Interviewer: The target is a DUF2787 domain-containing protein from Gammaproteobacteria: MSLRLCRRSFNFRDPKYTADDGGYHPVEIRLEKDGEYWRFCYITDFCYVGSGYCAELAKDLDFDFDAGVFQNLFGTYPIEQGIEMYQIWEQNFVYYVMIAKVFDISFSVEE

The starting minibinder is: MPEYMVLVLLAALEVGIDIREIIAALRVYVERNPNASPEFRDLLAAAEAGELSDEEVRRRLRRLLIRHVRRRHGEPEEEEQ

Predicted structure:
């Protein structure tokens, strides 16, 4: 078995987030190791859609670096058109992770 | 996307078992962000020169990243207030 490629997925979850009460959106980040560098495959932010018993998590924002696309609730765009949205999203997200510490973080290792 | 490079540093700190992975992420950040504060460049140079222990590299990088994140949110830094 060769370990030349290693993939890791990180899931950021606010245990208090619900459709009724709100909270911080779950985030999934997938990385793939290329040599010593971990490159981003995608970053996905989720939110509840629907109401009551029918509420379910759906993709809210998706930055797919492998496919080169950015997706939101309005459509799919070349990823270069999502740069401003990414900047705003990243600024808030890293603050929530490092400063406000609102997330439970879990990860998995794959090949 | 040049601005996701702050997230690269965060991911390296949370994922990196090997200091080489952390240094590689820092190198990419410095290379792709010419406006990065000089402290990131200085840390990279010291780490690549073997001047710092693995724990010192991690500790200093986390401190710099927290300071950077606070600055972008308009919060006081220790050296400012």
């Amino acid at each position: 078995m060769s370990l030349r490629l290693c993939r890791r997925s990180f899931n950021f979850r606010d245990p208090k987030y619900t459709a009724d009460d709100g909270g911080y959106h779950p985030v999934e980040i997938r990385l793939e190791k290329d040599g010593e560098y971990w490159r981003f495959c995608y970053i996905t932010d989720f939110c509840y859609v629907g109401s009551g018993y029918c509420a379910e998590l759906a993709k809210d924002l998706d930055f797919d670096f492998d496919a080169g696309v950015f997706q939101n609730l309005f459509g799919t765009y070349p990823i270069e058109q999502g740069i401003e949205m990414y900047q705003i999203w990243e600024q808030n997200f890293v603050y929530y992770v490092m400063i406000a510490k609102v997330f439970d973080i879990s990860f998995s290792v794959e090949e | 996307m040049p601005e996701y490079m702050v997230l690269v540093l965060l991911a390296a700190l949370e994922v990196g078992i090997d200091i080489r992975e952390i240094i590689a992420a820092l190198r990419v950040y410095v290379e792709r962000n010419p406006n990065a504060s000089p402290e990131f460049r200085d840390l990279l140079a010291a780490a690549e020169a073997g001047e710092l222990s693995d724990e010192e590299v991690r500790r200093r990088l986390r401190r710099l990243l927290i300071r950077h994140v606070r600055r972008r949110h308009g919060e006081p830094e220790e050296e400012e207030q």

Designer: Every structure here is predicted, and every binding outcome is computed from those models rather than measured.

Interviewer: The first trial swaps binder arginine 70 to tyrosine, in helix 4, where the arginine rests against target Ile99. What happens?

Designer: Predicted binding is far weaker. The variant has no reliable placement on the target, so contacts cannot explain why.

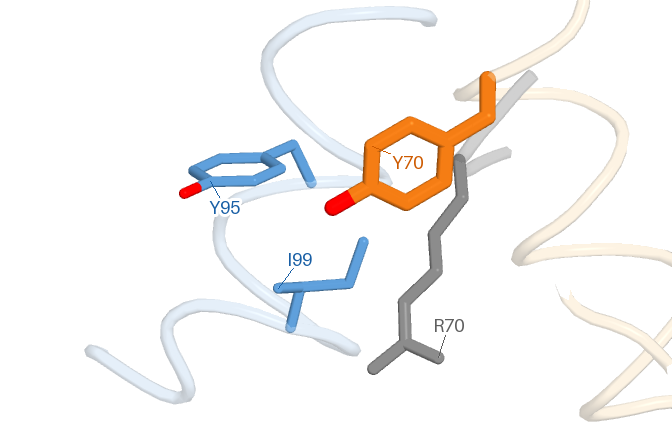
Arginine 70 to tyrosine near target Tyr95 and Ile99, with the old side chain gray, the new one orange and target residues blue. Each close-up shows one of several predicted models, with close polar atoms joined by dashes; some don't hold up in repeat predictions, and the text doesn't count them.

Interviewer: What about glutamate 3 to leucine, in helix 1? The glutamate has no consistent target contact.

Designer: It scores far below the start, which remains the current lead. Again the pose is uncertain and the cause unclear.

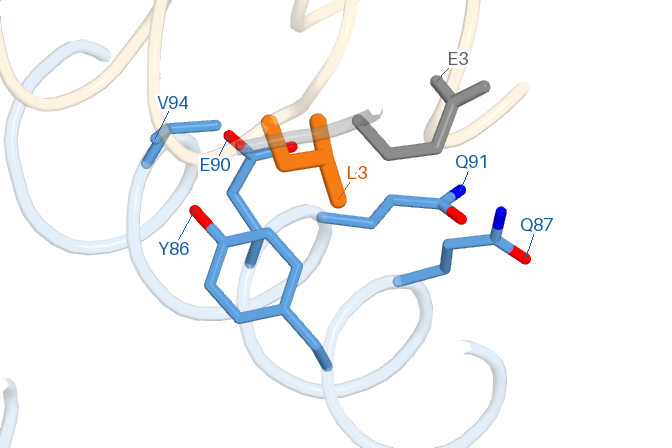
Glutamate 3 to leucine, overlaid on the earlier pose near target Tyr86, Glu90 and Val94.

Interviewer: And tyrosine 4 to methionine together with alanine 25 to glutamine, in helix 2? The tyrosine grazes target Glu90, and the alanine target Tyr37.

Designer: Predicted affinity rises, making this the current lead. The pose shifts, and Met4 nestles against target Ile29, Phe40, Ile43, Glu90 and Phe93. Gln25 lies against target Tyr37 and Trp38 and hydrogen-bonds to the backbone of Glu36 and Trp38. A flexible chain plausibly suits the mostly hydrophobic patch, and an amide the backbone, but neither swap can be credited alone.

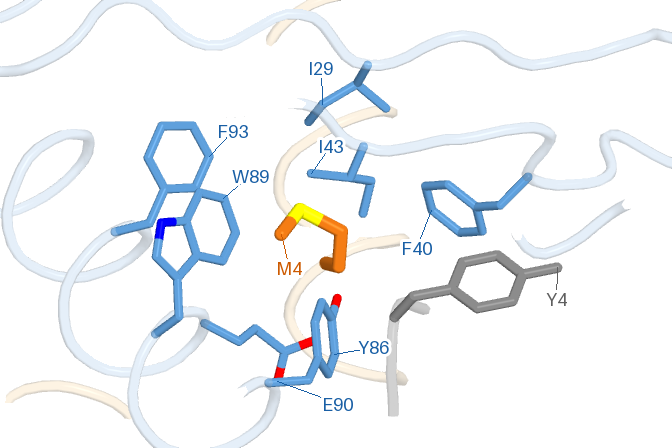
Tyrosine 4 to methionine near target Phe40, Ile43 and Phe93, with the old binder overlaid on the new pose.

Interviewer: In this lead, the binder's loop residue Glu75 makes no lasting target contact. How does glutamate 75 to leucine fare?

Designer: Predicted binding is about the same, so the swap is not kept. Leu75 only brushes target Tyr95, probably burying too little surface to matter.

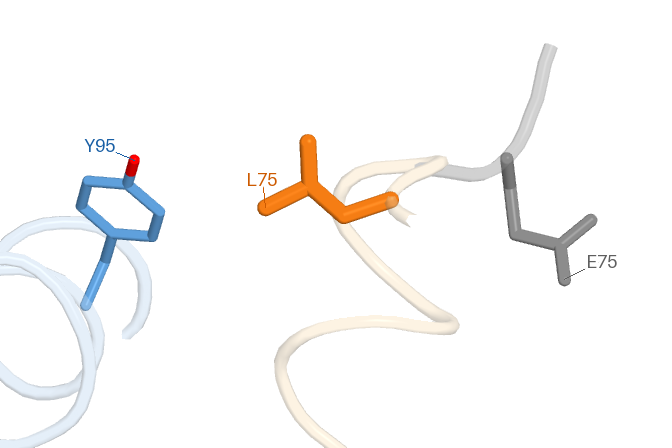
Glutamate 75 to leucine beside target Tyr95, with the old binder overlaid on the new pose.

Interviewer: Binder Arg32, in helix 2, touches target Tyr37 and hydrogen-bonds to it. What does arginine 32 to methionine do?

Designer: It scores roughly level with the current lead, which stays. Met32 still leans on the tyrosine without the hydrogen bond, suggesting that bond adds little.

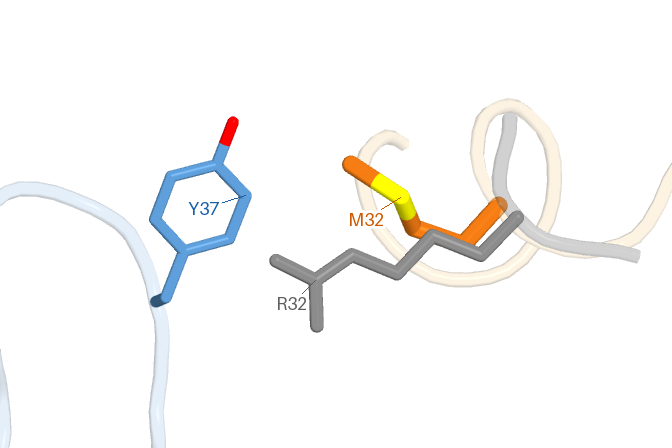
Arginine 32 to methionine beside target Tyr37.

Interviewer: What about methionine 4 to valine, where the methionine meets that patch around target Phe40, Ile43 and Phe93?

Designer: That brings a large predicted loss. Val4 touches target Phe40 and Glu90, with a backbone hydrogen bond to the latter, but misses Ile29, Ile43 and Phe93. Valine seems too short, while the original tyrosine may be too bulky and rigid to fit.

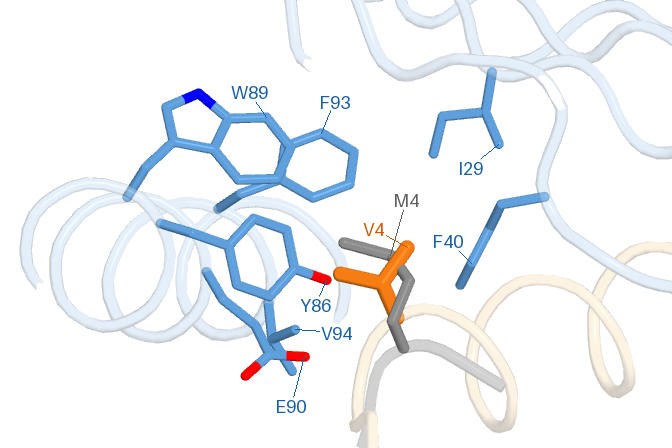
Methionine 4 to valine among target Ile29, Phe40, Glu90 and Phe93.

Interviewer: And arginine 62 to histidine, in helix 4? The arginine contacts target Met98 and sits near the similarly charged Lys101.

Designer: Predicted affinity is essentially unchanged, and arginine stays. His62 keeps the contact with target Met98 and avoids the pairing of positive charges, so that repulsion is probably minor.

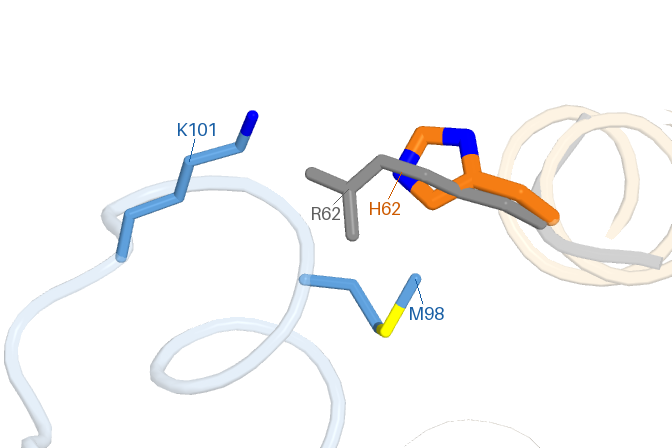
Arginine 62 to histidine near target Met98 and Lys101.

Interviewer: The next trial pairs methionine 1 to phenylalanine with isoleucine 22 to tryptophan. At the binder's tip, Met1 touches target Phe40, Phe65 and Tyr86, while Ile22, in helix 2, skims target Trp38.

Designer: This is a much poorer predicted binder. Trp22 reaches target Phe10, Leu31 and Trp38, but Phe1 finds no stable partner, and binder Val8, Leu9 and Ala12 all lose target Trp38. The new tryptophan may crowd helix 1 away, though either swap could be responsible.

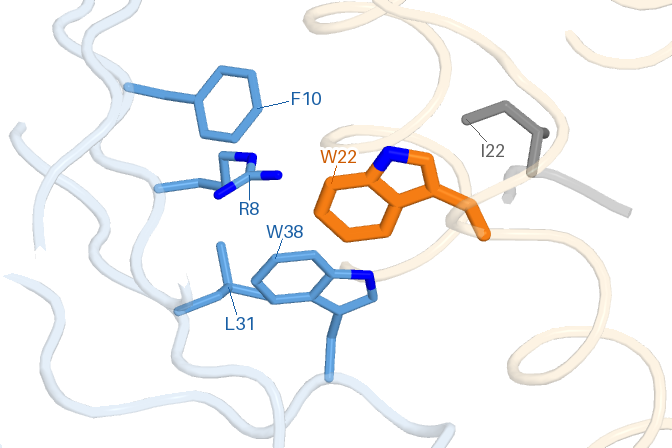
Isoleucine 22 to tryptophan near target Phe10, Leu31 and Trp38.

Interviewer: How about leucine 9 to lysine with arginine 72 to leucine? Leu9, in helix 1, lies against target Trp38, and Arg72, in helix 4, against target Gln91.

Designer: Predicted affinity falls sharply. Lys9 has no steady partner, Leu72 hardly reaches target Gln91, and binder Glu21 loses its salt bridge to target Arg8. A charge may be unwelcome in helix 1's hydrophobic packing, but the two effects are not separated.

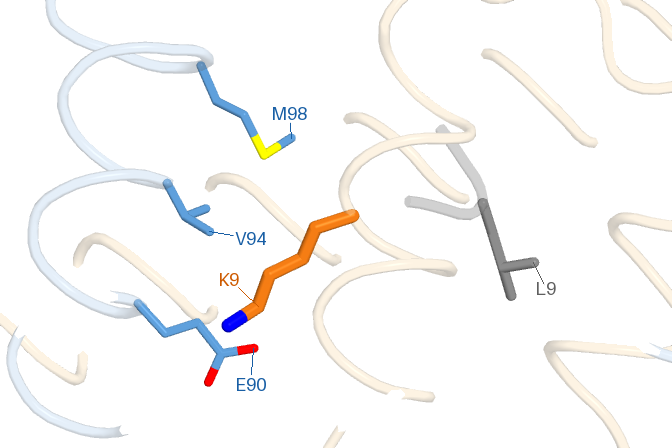
Leucine 9 to lysine with target Glu90, Val94 and Met98, the old binder overlaid on the new pose.

Interviewer: Binder Glu21, in helix 2, forms salt bridges with target Arg8 and Lys33 and touches Trp38. What comes of glutamate 21 to aspartate?

Designer: It scores far below the current lead. Asp21 retains only the bridge to target Lys33, and binder Val8 loses target Phe10 and Ile29. The charge is the same, so glutamate's extra reach probably matters.

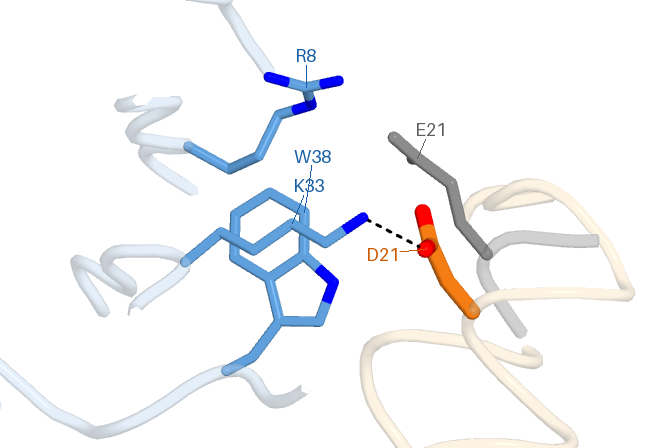
Glutamate 21 to aspartate near target Arg8, Lys33 and Trp38.

Interviewer: And replacing that same bridging residue, glutamate 21 to tyrosine, alongside leucine 7 to tyrosine? Leu7, in helix 1, sits against target Phe12, Phe93, Val94 and Val97.

Designer: Predicted binding is much weaker. Tyr21 keeps target Trp38 but forms no salt bridges, and Tyr7 meets only target Glu90 and Val94. Lost charge pairing and a polar ring poorly suited to the hydrophobic patch could both contribute.

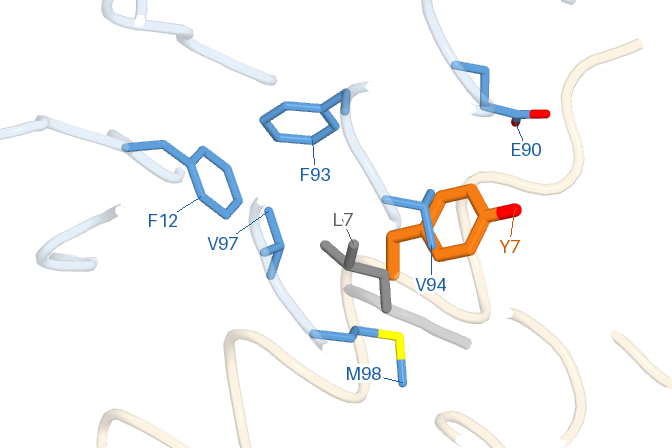
Leucine 7 to tyrosine near target Phe12, Glu90, Phe93 and Val94.

Interviewer: What about valine 8 to tryptophan? This helix 1 valine is surrounded by target Phe10, Ile29, Leu31, Trp38 and Phe40.

Designer: The predicted loss is large. Trp8 holds target Phe10, Leu31 and Trp38 but gives up Ile29 and Phe40, and binder Met4 loses target Phe93. The site appears too tight for a double ring.

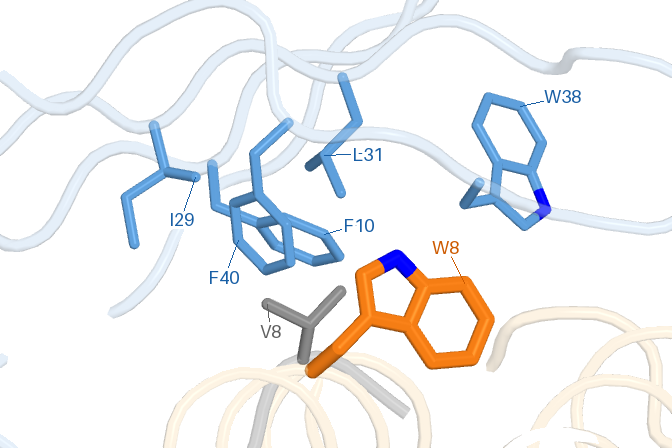
Valine 8 to tryptophan among target Phe10, Ile29, Leu31, Trp38 and Phe40.

Interviewer: And methionine 5 to leucine, also in helix 1? The methionine contacts target Trp38 and Phe40.

Designer: Predicted binding is stronger, and this becomes the current lead. Yet Leu5 only grazes target Phe40, and binder Met1 loses target Phe40, Phe65 and Tyr86. The contacts do not explain this gain.

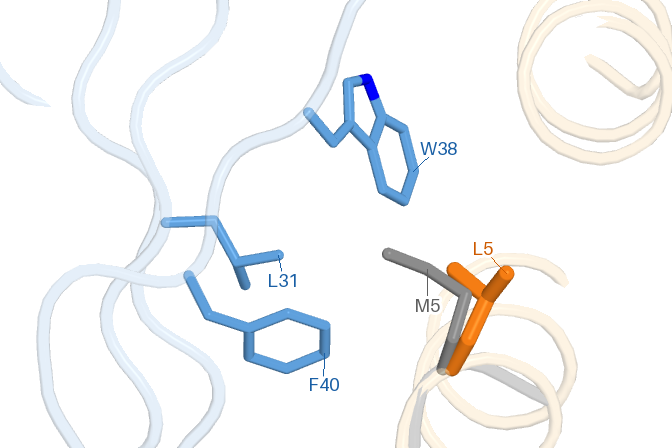
Methionine 5 to leucine near target Leu31, Trp38 and Phe40.

Interviewer: Next is alanine 12 to isoleucine with leucine 65 to valine. Ala12, in helix 1, touches target Phe10 and Trp38, and Leu65, in helix 4, touches target Val94 and Met98.

Designer: The pair scores far below the current lead. The binder shifts, Ile12 now meets target Met98, and Val65 scarcely reaches that residue. Added bulk at one position and lost reach at the other may both unsettle the fit.

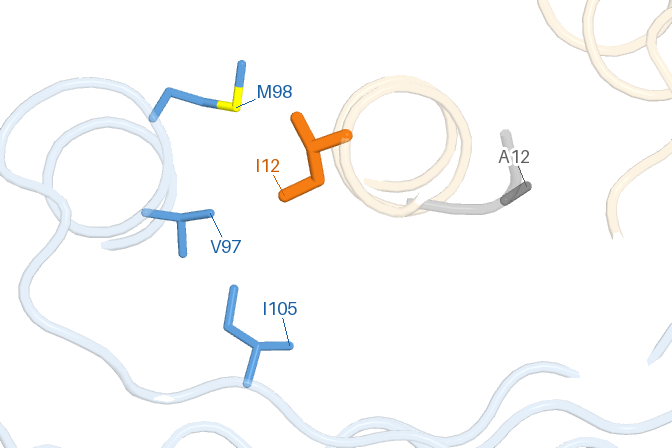
Alanine 12 to isoleucine near target Val97, Met98 and Ile105, with the old binder overlaid on the new pose.

Interviewer: What about alanine 12 to leucine alone, at that spot against target Phe10 and Trp38?

Designer: Predicted affinity falls, so alanine stays. The pose moves again, and Leu12 retains only target Trp38. Both larger residues come with a shift, suggesting there is little room here.

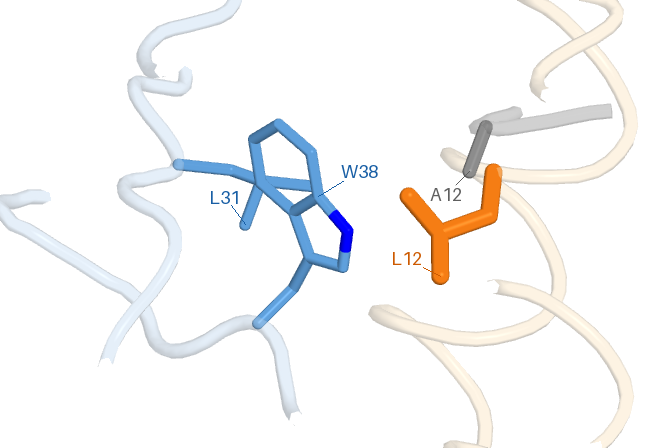
Alanine 12 to leucine near target Leu31 and Trp38, with the old binder overlaid on the new pose.

Interviewer: And leucine 10 to tyrosine, in helix 1, where the leucine rests on target Met98?

Designer: It is a better predicted binder and becomes the current lead. Tyr10 spans target Val97 and Met98, while binder Met1 regains target Phe40 and Phe65. The broad ring may cover this helix surface better, although binder Met4 and Val8 each give up some packing.

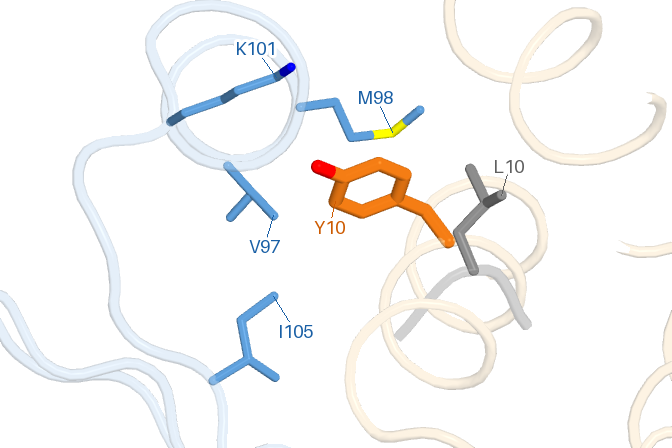
Leucine 10 to tyrosine near target Val97, Met98, Lys101 and Ile105.

Interviewer: Which design ranks best overall?

Designer: The one carrying tyrosine 4 to methionine, methionine 5 to leucine, leucine 10 to tyrosine and alanine 25 to glutamine. Its predicted binding is far stronger than the start's, and its interface is confidently modelled.

Its sequence is: MPEMLVLVLYAALEVGIDIREIIAQLRVYVERNPNASPEFRDLLAAAEAGELSDEEVRRRLRRLLIRHVRRRHGEPEEEEQ

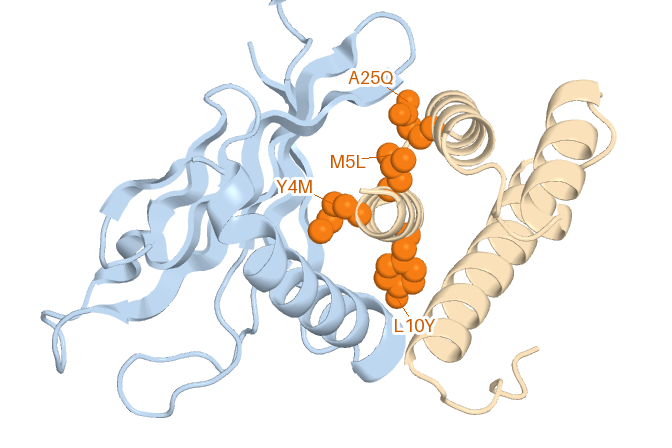
The final complex, with the target pale blue, the binder pale orange and side chains that differ from the start as orange spheres.

Interviewer: So what does this target want from a binder?

Designer: The predictions favor a closely fitted hydrophobic face on helix 1. That means flexible methionine at 4 against target Phe40 and Ile43, leucine at 5, and tyrosine at 10 over target Val97 and Met98. Binder Leu7 covers target Phe12 and Phe93, and small residues suit positions 8 and 12 near target Trp38.

On helix 2, they favor glutamate at 21, pairing with target Lys33, and, alongside binder Met4, glutamine at 25 bonding to the target backbone. Helix 4 lies along target Tyr95 and Ile99, with arginine preferred over tyrosine at 70, while binder positions 32, 62 and 75 tolerate the swaps tried.

The predictions argue against shortening binder residues 4 or 21, enlarging 8 or 12, or putting leucine at 3. Side chains that fit appear to count for more than added hydrophobic bulk.